Engineer: The target is a Bacteroidota protein containing a primase C-terminal 2 domain, possibly just one domain of the full protein.

Target sequence: MTFSEFQDSLQNDQPPAGLSDALRALWYAGKDDWDRSHDVAQDIHTPDGSWIHAYLHRWEGDDWNANYWYRRAGRTMPKTSLKEEWKQITETILSI

Starting minibinder, 80 residues: SSNRSAAEKIRLIKQTEAQIAEVRKQIAAWKALGKKVVAEPGPNAAEIIDAIHEILDQLMGRLGKHRRLLRELEAELANQ

Where is the site?

Analyst: On a mostly helical surface, with an acidic stretch around the target's Asp35 and Asp39 and an aromatic patch around Trp64 and Tyr68. The binder's second helix supplies most contacts. All structures and binding outcomes here are computed, and none has been measured.

Engineer: What's the verdict on mutating the binder's valine 38 to alanine and leucine 56 to isoleucine?

Analyst: Neutral: predicted binding is about the same, so the parent stays. Val38 grazes the target's Trp64, and alanine loses that touch, while Ile56 sits closer against the ring. The binder's Asp50 trades its hydrogen bond to target Tyr68 for packing. Gains and losses may cancel.

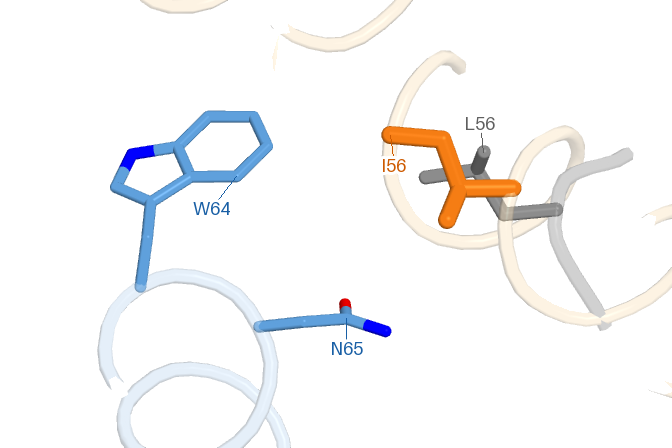
Leucine 56 to isoleucine near target Trp64 and Asn65, with the old side chain gray, the new one orange and target residues blue. These views use one predicted model apiece and draw its polar contacts as dashes; the text follows the consensus of the predictions, so the two can differ.

Engineer: Does glycine 61 to serine with arginine 67 to glutamine improve binding?

Analyst: No, it's a predicted regression, with no reliable placement on the target. Glutamine cannot reproduce Arg67's salt bridge to target Asp35, and serine might crowd target His38 and Gln42, which Gly61 just brushes.

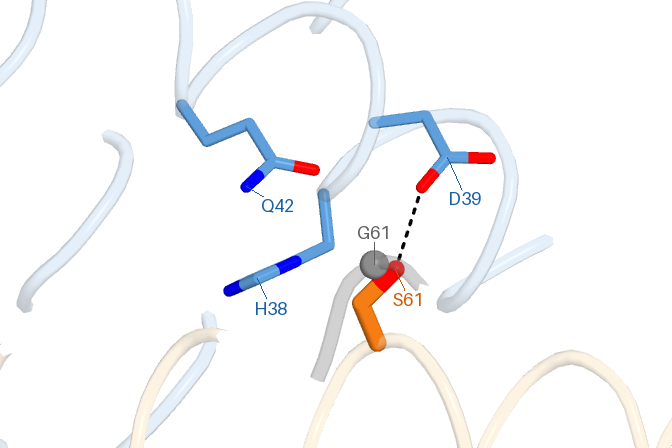
Glycine 61 to serine near target His38, Asp39 and Gln42.

Engineer: Explain what histidine 53 to tyrosine with aspartate 57 to threonine does.

Analyst: It severely impairs modelled binding and leaves the pose uncertain. The binder's His53 lies against target Trp64 and Tyr68 and hydrogen-bonds to Asn65. Its Asp57 hydrogen-bonds to the target's His38 and His53, which shorter, uncharged threonine may fail to reach.

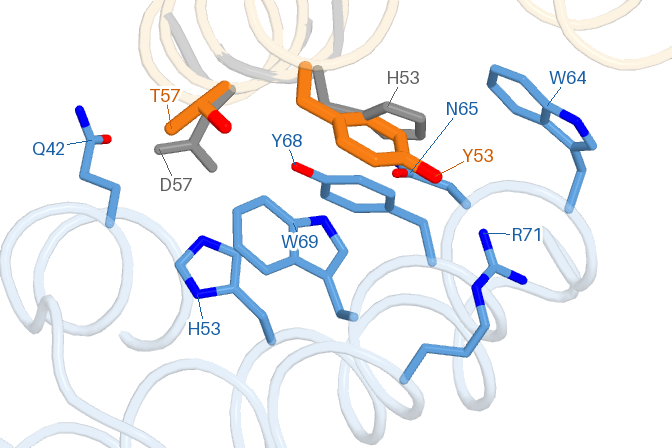
Histidine 53 to tyrosine and aspartate 57 to threonine, overlaid on the parent's pose, near target residues including His53, Trp64 and Tyr68.

Engineer: Does isoleucine 49 to valine with arginine 68 to asparagine reduce affinity?

Analyst: Yes, predicted affinity falls. Smaller valine loses Ile49's contact with target Tyr68. Asparagine removes a positive charge beside target Arg36, but also most of the packing there, so lost contact may outweigh any relief from repulsion.

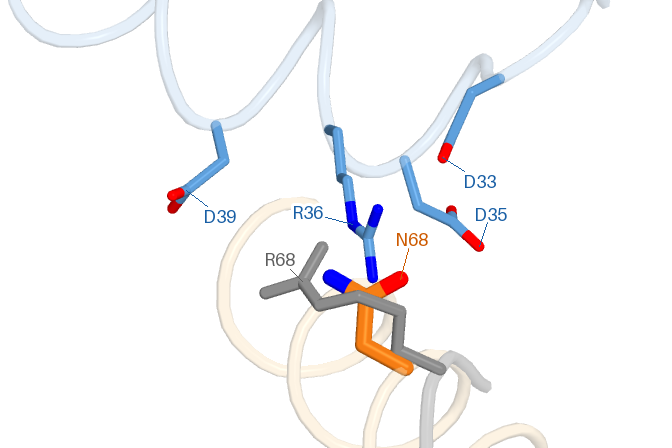
Arginine 68 to asparagine near target Asp33, Asp35, Arg36 and Asp39.

Engineer: What's the verdict on arginine 71 to lysine with glutamate 72 to lysine?

Analyst: Neutral in the predictions, so the parent stays. The binder loses Arg71's salt bridges to target Asp33 and Asp35, and Glu72's faint contact with Arg36. Its Arg68 gains a bridge to target Asp39, perhaps compensating.

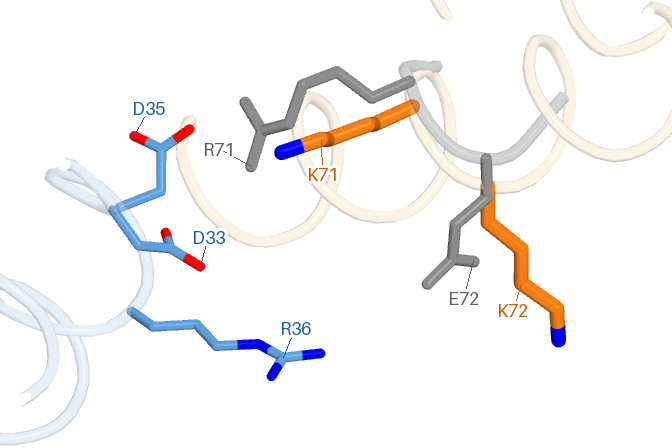
Arginine 71 and glutamate 72, each to lysine, near target Asp33, Asp35 and Arg36.

Engineer: Is the histidine 53 to phenylalanine variant an improvement?

Analyst: Yes, a predicted improvement, and it becomes the parent. Phe53 gives up the hydrogen bond to target Asn65 but rests against Trp64, Asn65 and Tyr68. A nonpolar ring probably suits this aromatic patch better, even though the binder's Arg71 loses its bridge to target Asp33.

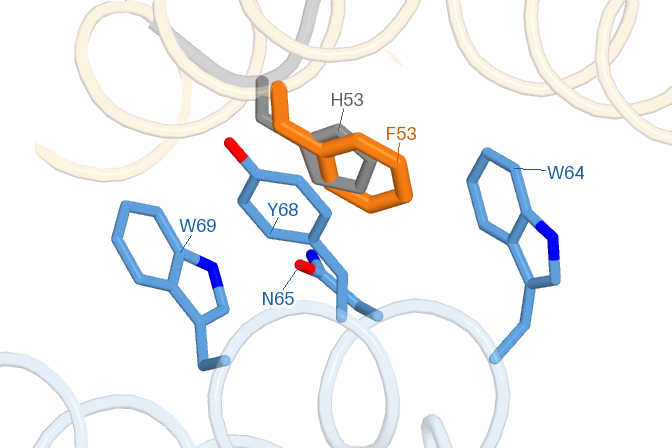
Histidine 53 to phenylalanine near target Trp64, Asn65, Tyr68 and Trp69.

Engineer: Explain what lysine 65 to asparagine does.

Analyst: It impairs predicted binding. In the parent, Lys65 forms a salt bridge with target Asp39, while short, neutral asparagine makes no lasting contact. The binder's Leu56 and Asp57 also slip from target Trp64 and Trp69, respectively. Charge and reach both seem useful here.

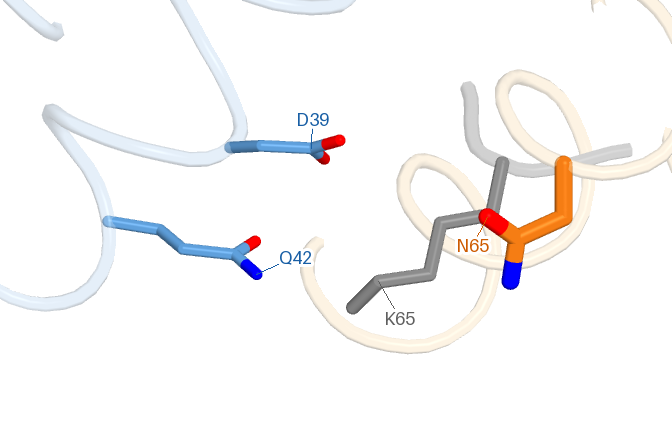
Lysine 65 to asparagine near target Asp39 and Gln42.

Engineer: Does aspartate 50 to isoleucine with leucine 56 to valine reduce affinity?

Analyst: Yes, computed affinity drops sharply. Isoleucine cannot make Asp50's hydrogen bond to target Tyr68, and valine loses Leu56's contact with Trp64. The binder's Ile49 also leaves Tyr68, so the hold on both rings appears to loosen.

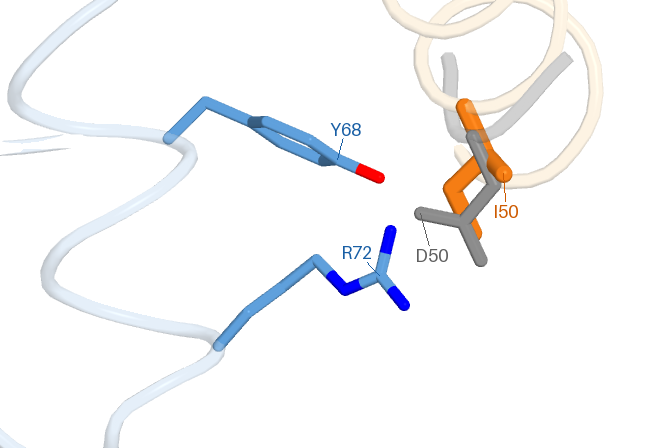
Aspartate 50 to isoleucine near target Tyr68 and Arg72.

Engineer: What's the verdict on aspartate 50 to valine with lysine 65 to tyrosine?

Analyst: Unfavourable, with much weaker predicted binding and no dependable pose. The mutations remove the groups that hydrogen-bond to target Tyr68 and pair with Asp39. Either loss could contribute.

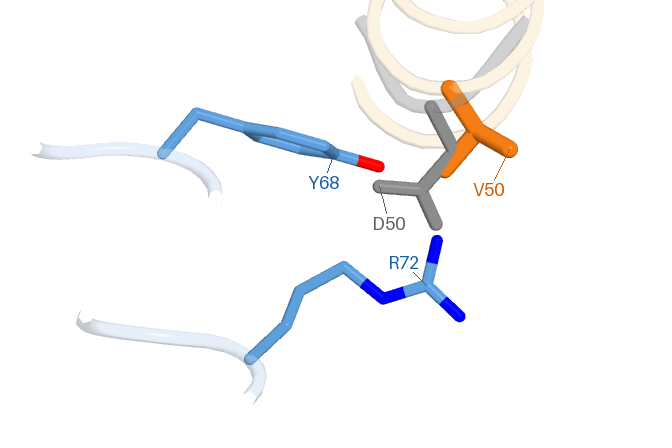
Aspartate 50 to valine near target Tyr68 and Arg72.

Engineer: Does phenylalanine 53 to leucine with arginine 68 to tyrosine improve binding?

Analyst: No, it's a large predicted regression, and the binder's position is unresolved. Leucine lacks the flat ring that meets target Trp64 and Tyr68, while tyrosine puts a stiff ring in place of the flexible chain beside target Arg36. Their effects can't be separated.

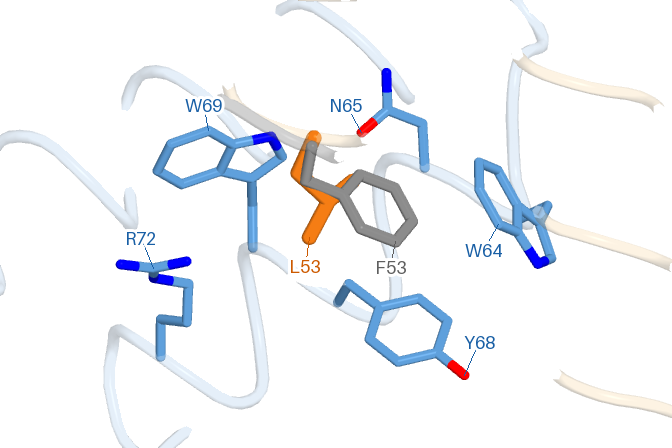
Phenylalanine 53 to leucine near target Trp64, Asn65, Tyr68 and Trp69.

Engineer: Explain what aspartate 50 to asparagine with aspartate 57 to glutamine does.

Analyst: It greatly impairs modelled binding, leaving no trustworthy arrangement. Amides can still hydrogen-bond, so the bonds to target Tyr68, His38 and His53 may depend on aspartate's charge or exact geometry.

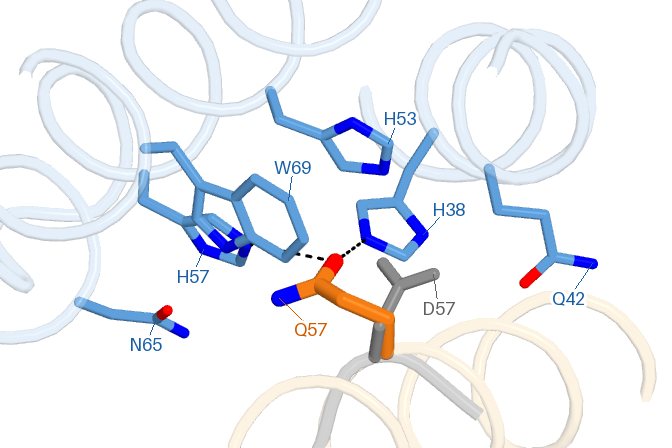
Aspartate 57 to glutamine near target residues including His38, His53 and Trp69.

Engineer: Does glycine 34 to alanine with arginine 68 to lysine reduce affinity?

Analyst: Yes, predicted affinity falls steeply, and the pose is uncertain. Gly34, in the first helix, skims target Trp64, and lysine keeps the positive charge near target Arg36. The contacts don't explain so large a drop.

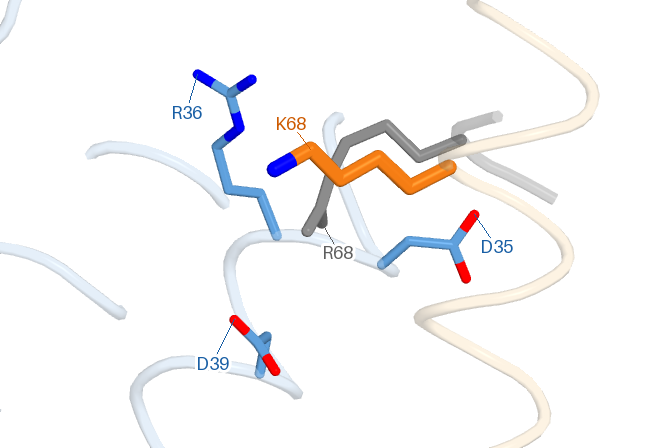
Arginine 68 to lysine near target Asp35, Arg36 and Asp39.

Engineer: What's the verdict on glycine 34 to tyrosine with arginine 67 to phenylalanine?

Analyst: Unfavourable: expected binding is far weaker, with no convincing placement. Tyrosine may crowd target Trp64, and phenylalanine has no charge to pair with target Asp35 as Arg67 does.

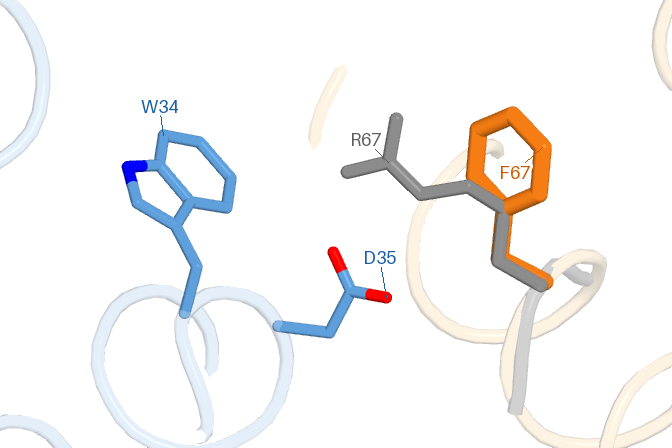
Arginine 67 to phenylalanine, overlaid on the parent's pose, near target Trp34 and Asp35.

Engineer: Does isoleucine 49 to glutamate with methionine 60 to isoleucine improve binding?

Analyst: Yes, predicted binding improves, and both mutations carry forward. Glu49 keeps the contact with target Tyr68 and adds a salt bridge to the target's Arg71. Branched Ile60 keeps methionine's contacts with target Trp34 and His57 and adds His38. Either could account for the gain.

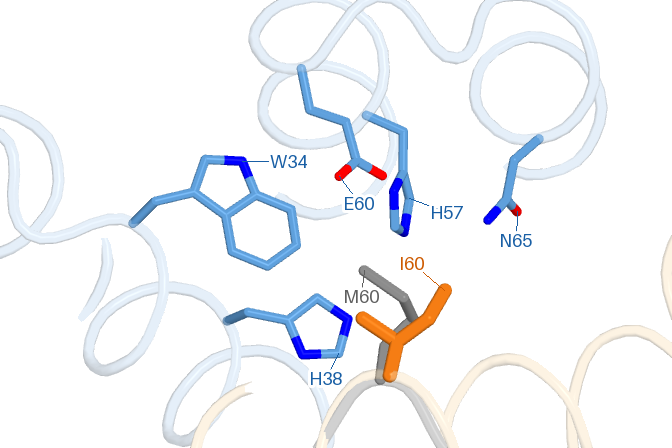
Methionine 60 to isoleucine near target residues including Trp34, His38 and His57.

Engineer: Explain what aspartate 50 to histidine with isoleucine 60 to valine does.

Analyst: It weakens computed binding. His50 still hydrogen-bonds to target Tyr68, and Val60 keeps target Trp34 and His38 but loses His57. Less filling of that pocket, or the missing negative charge, could be responsible.

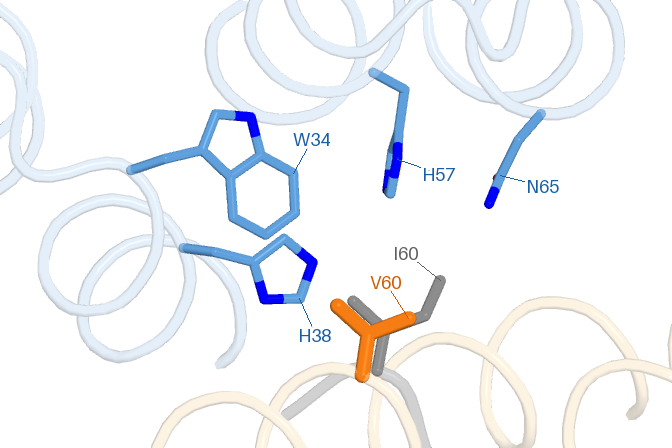
Isoleucine 60 to valine near target Trp34, His38, His57 and Asn65.

Engineer: Does leucine 56 to phenylalanine with arginine 67 to leucine reduce affinity?

Analyst: Yes, predicted affinity decreases a lot. Phe56 keeps target Trp64 and adds Asn65, but Leu67 loses both the salt bridge and the packing with target Asp35. That loss is the likelier cause, though it isn't isolated.

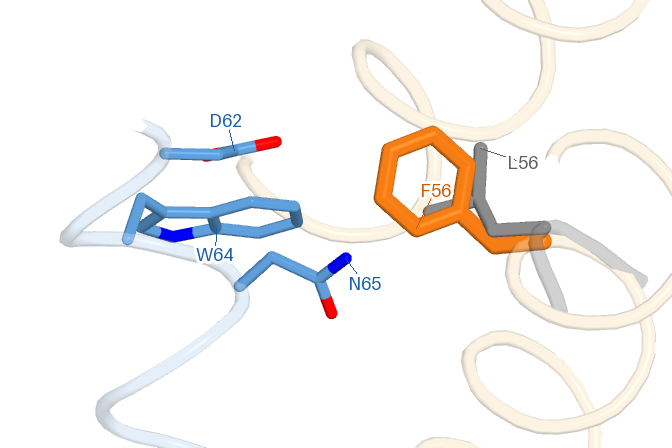
Leucine 56 to phenylalanine near target Asp62, Trp64 and Asn65.

Engineer: What's the verdict on valine 38 to glutamate with glycine 64 to threonine?

Analyst: Favourable: predicted binding improves, and both are kept. Val38 has no stable contact in this parent, whereas Glu38 hydrogen-bonds to target Trp64. Gly64 only brushes target Asp35, whereas Thr64 nestles against Trp34 and Asp35 and hydrogen-bonds to Asp39. The binder's Arg68 also gains a bridge to Asp39. Together these seem to outweigh Ile60 losing target His57.

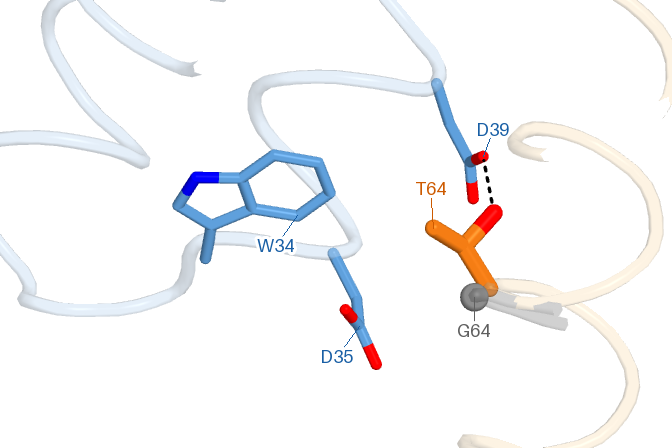
Glycine 64 to threonine near target Trp34, Asp35 and Asp39.

Engineer: Which design is best overall?

Analyst: That last variant, with Glu38, Glu49, Phe53, Ile60 and Thr64. It is predicted to bind far better than the start, with a confidently modelled interface.

Final sequence: SSNRSAAEKIRLIKQTEAQIAEVRKQIAAWKALGKKVEAEPGPNAAEIEDAIFEILDQLIGRLTKHRRLLRELEAELANQ

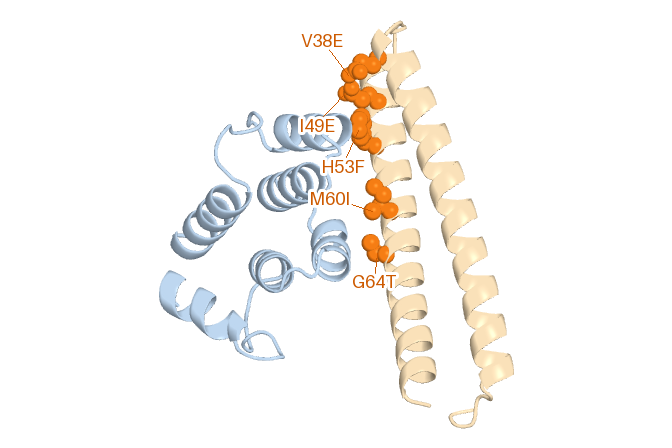
The final complex, with the target pale blue, the binder pale orange and side chains that differ from the start as orange spheres.

Engineer: What does this target want from a binder?

Analyst: Against the target's Trp64 and Tyr68, the predictions favour a nonpolar ring, the binder's Phe53, supported by Leu56, Lys31 and Lys35. Around it they favour polar partners: Glu38 for target Trp64, Asp50 for Tyr68, Glu49 for Arg71, and Asp57 for His38 and His53. Beside target Trp34, they favour the branched side chains of Ile60 and Thr64. For the acidic stretch they favour long, positive side chains: Arg67 for target Asp35, and Lys65 and Arg68 for Asp39.

They argue against removing the charge from the binder's Lys65 or Arg67, replacing its Asp50, Asp57 or Arg68, enlarging Gly34 or Gly61, and shrinking Leu56 or Ile60. Only the Phe53 and Lys65 preferences rest on single mutations, so the rest remain inferences from paired changes.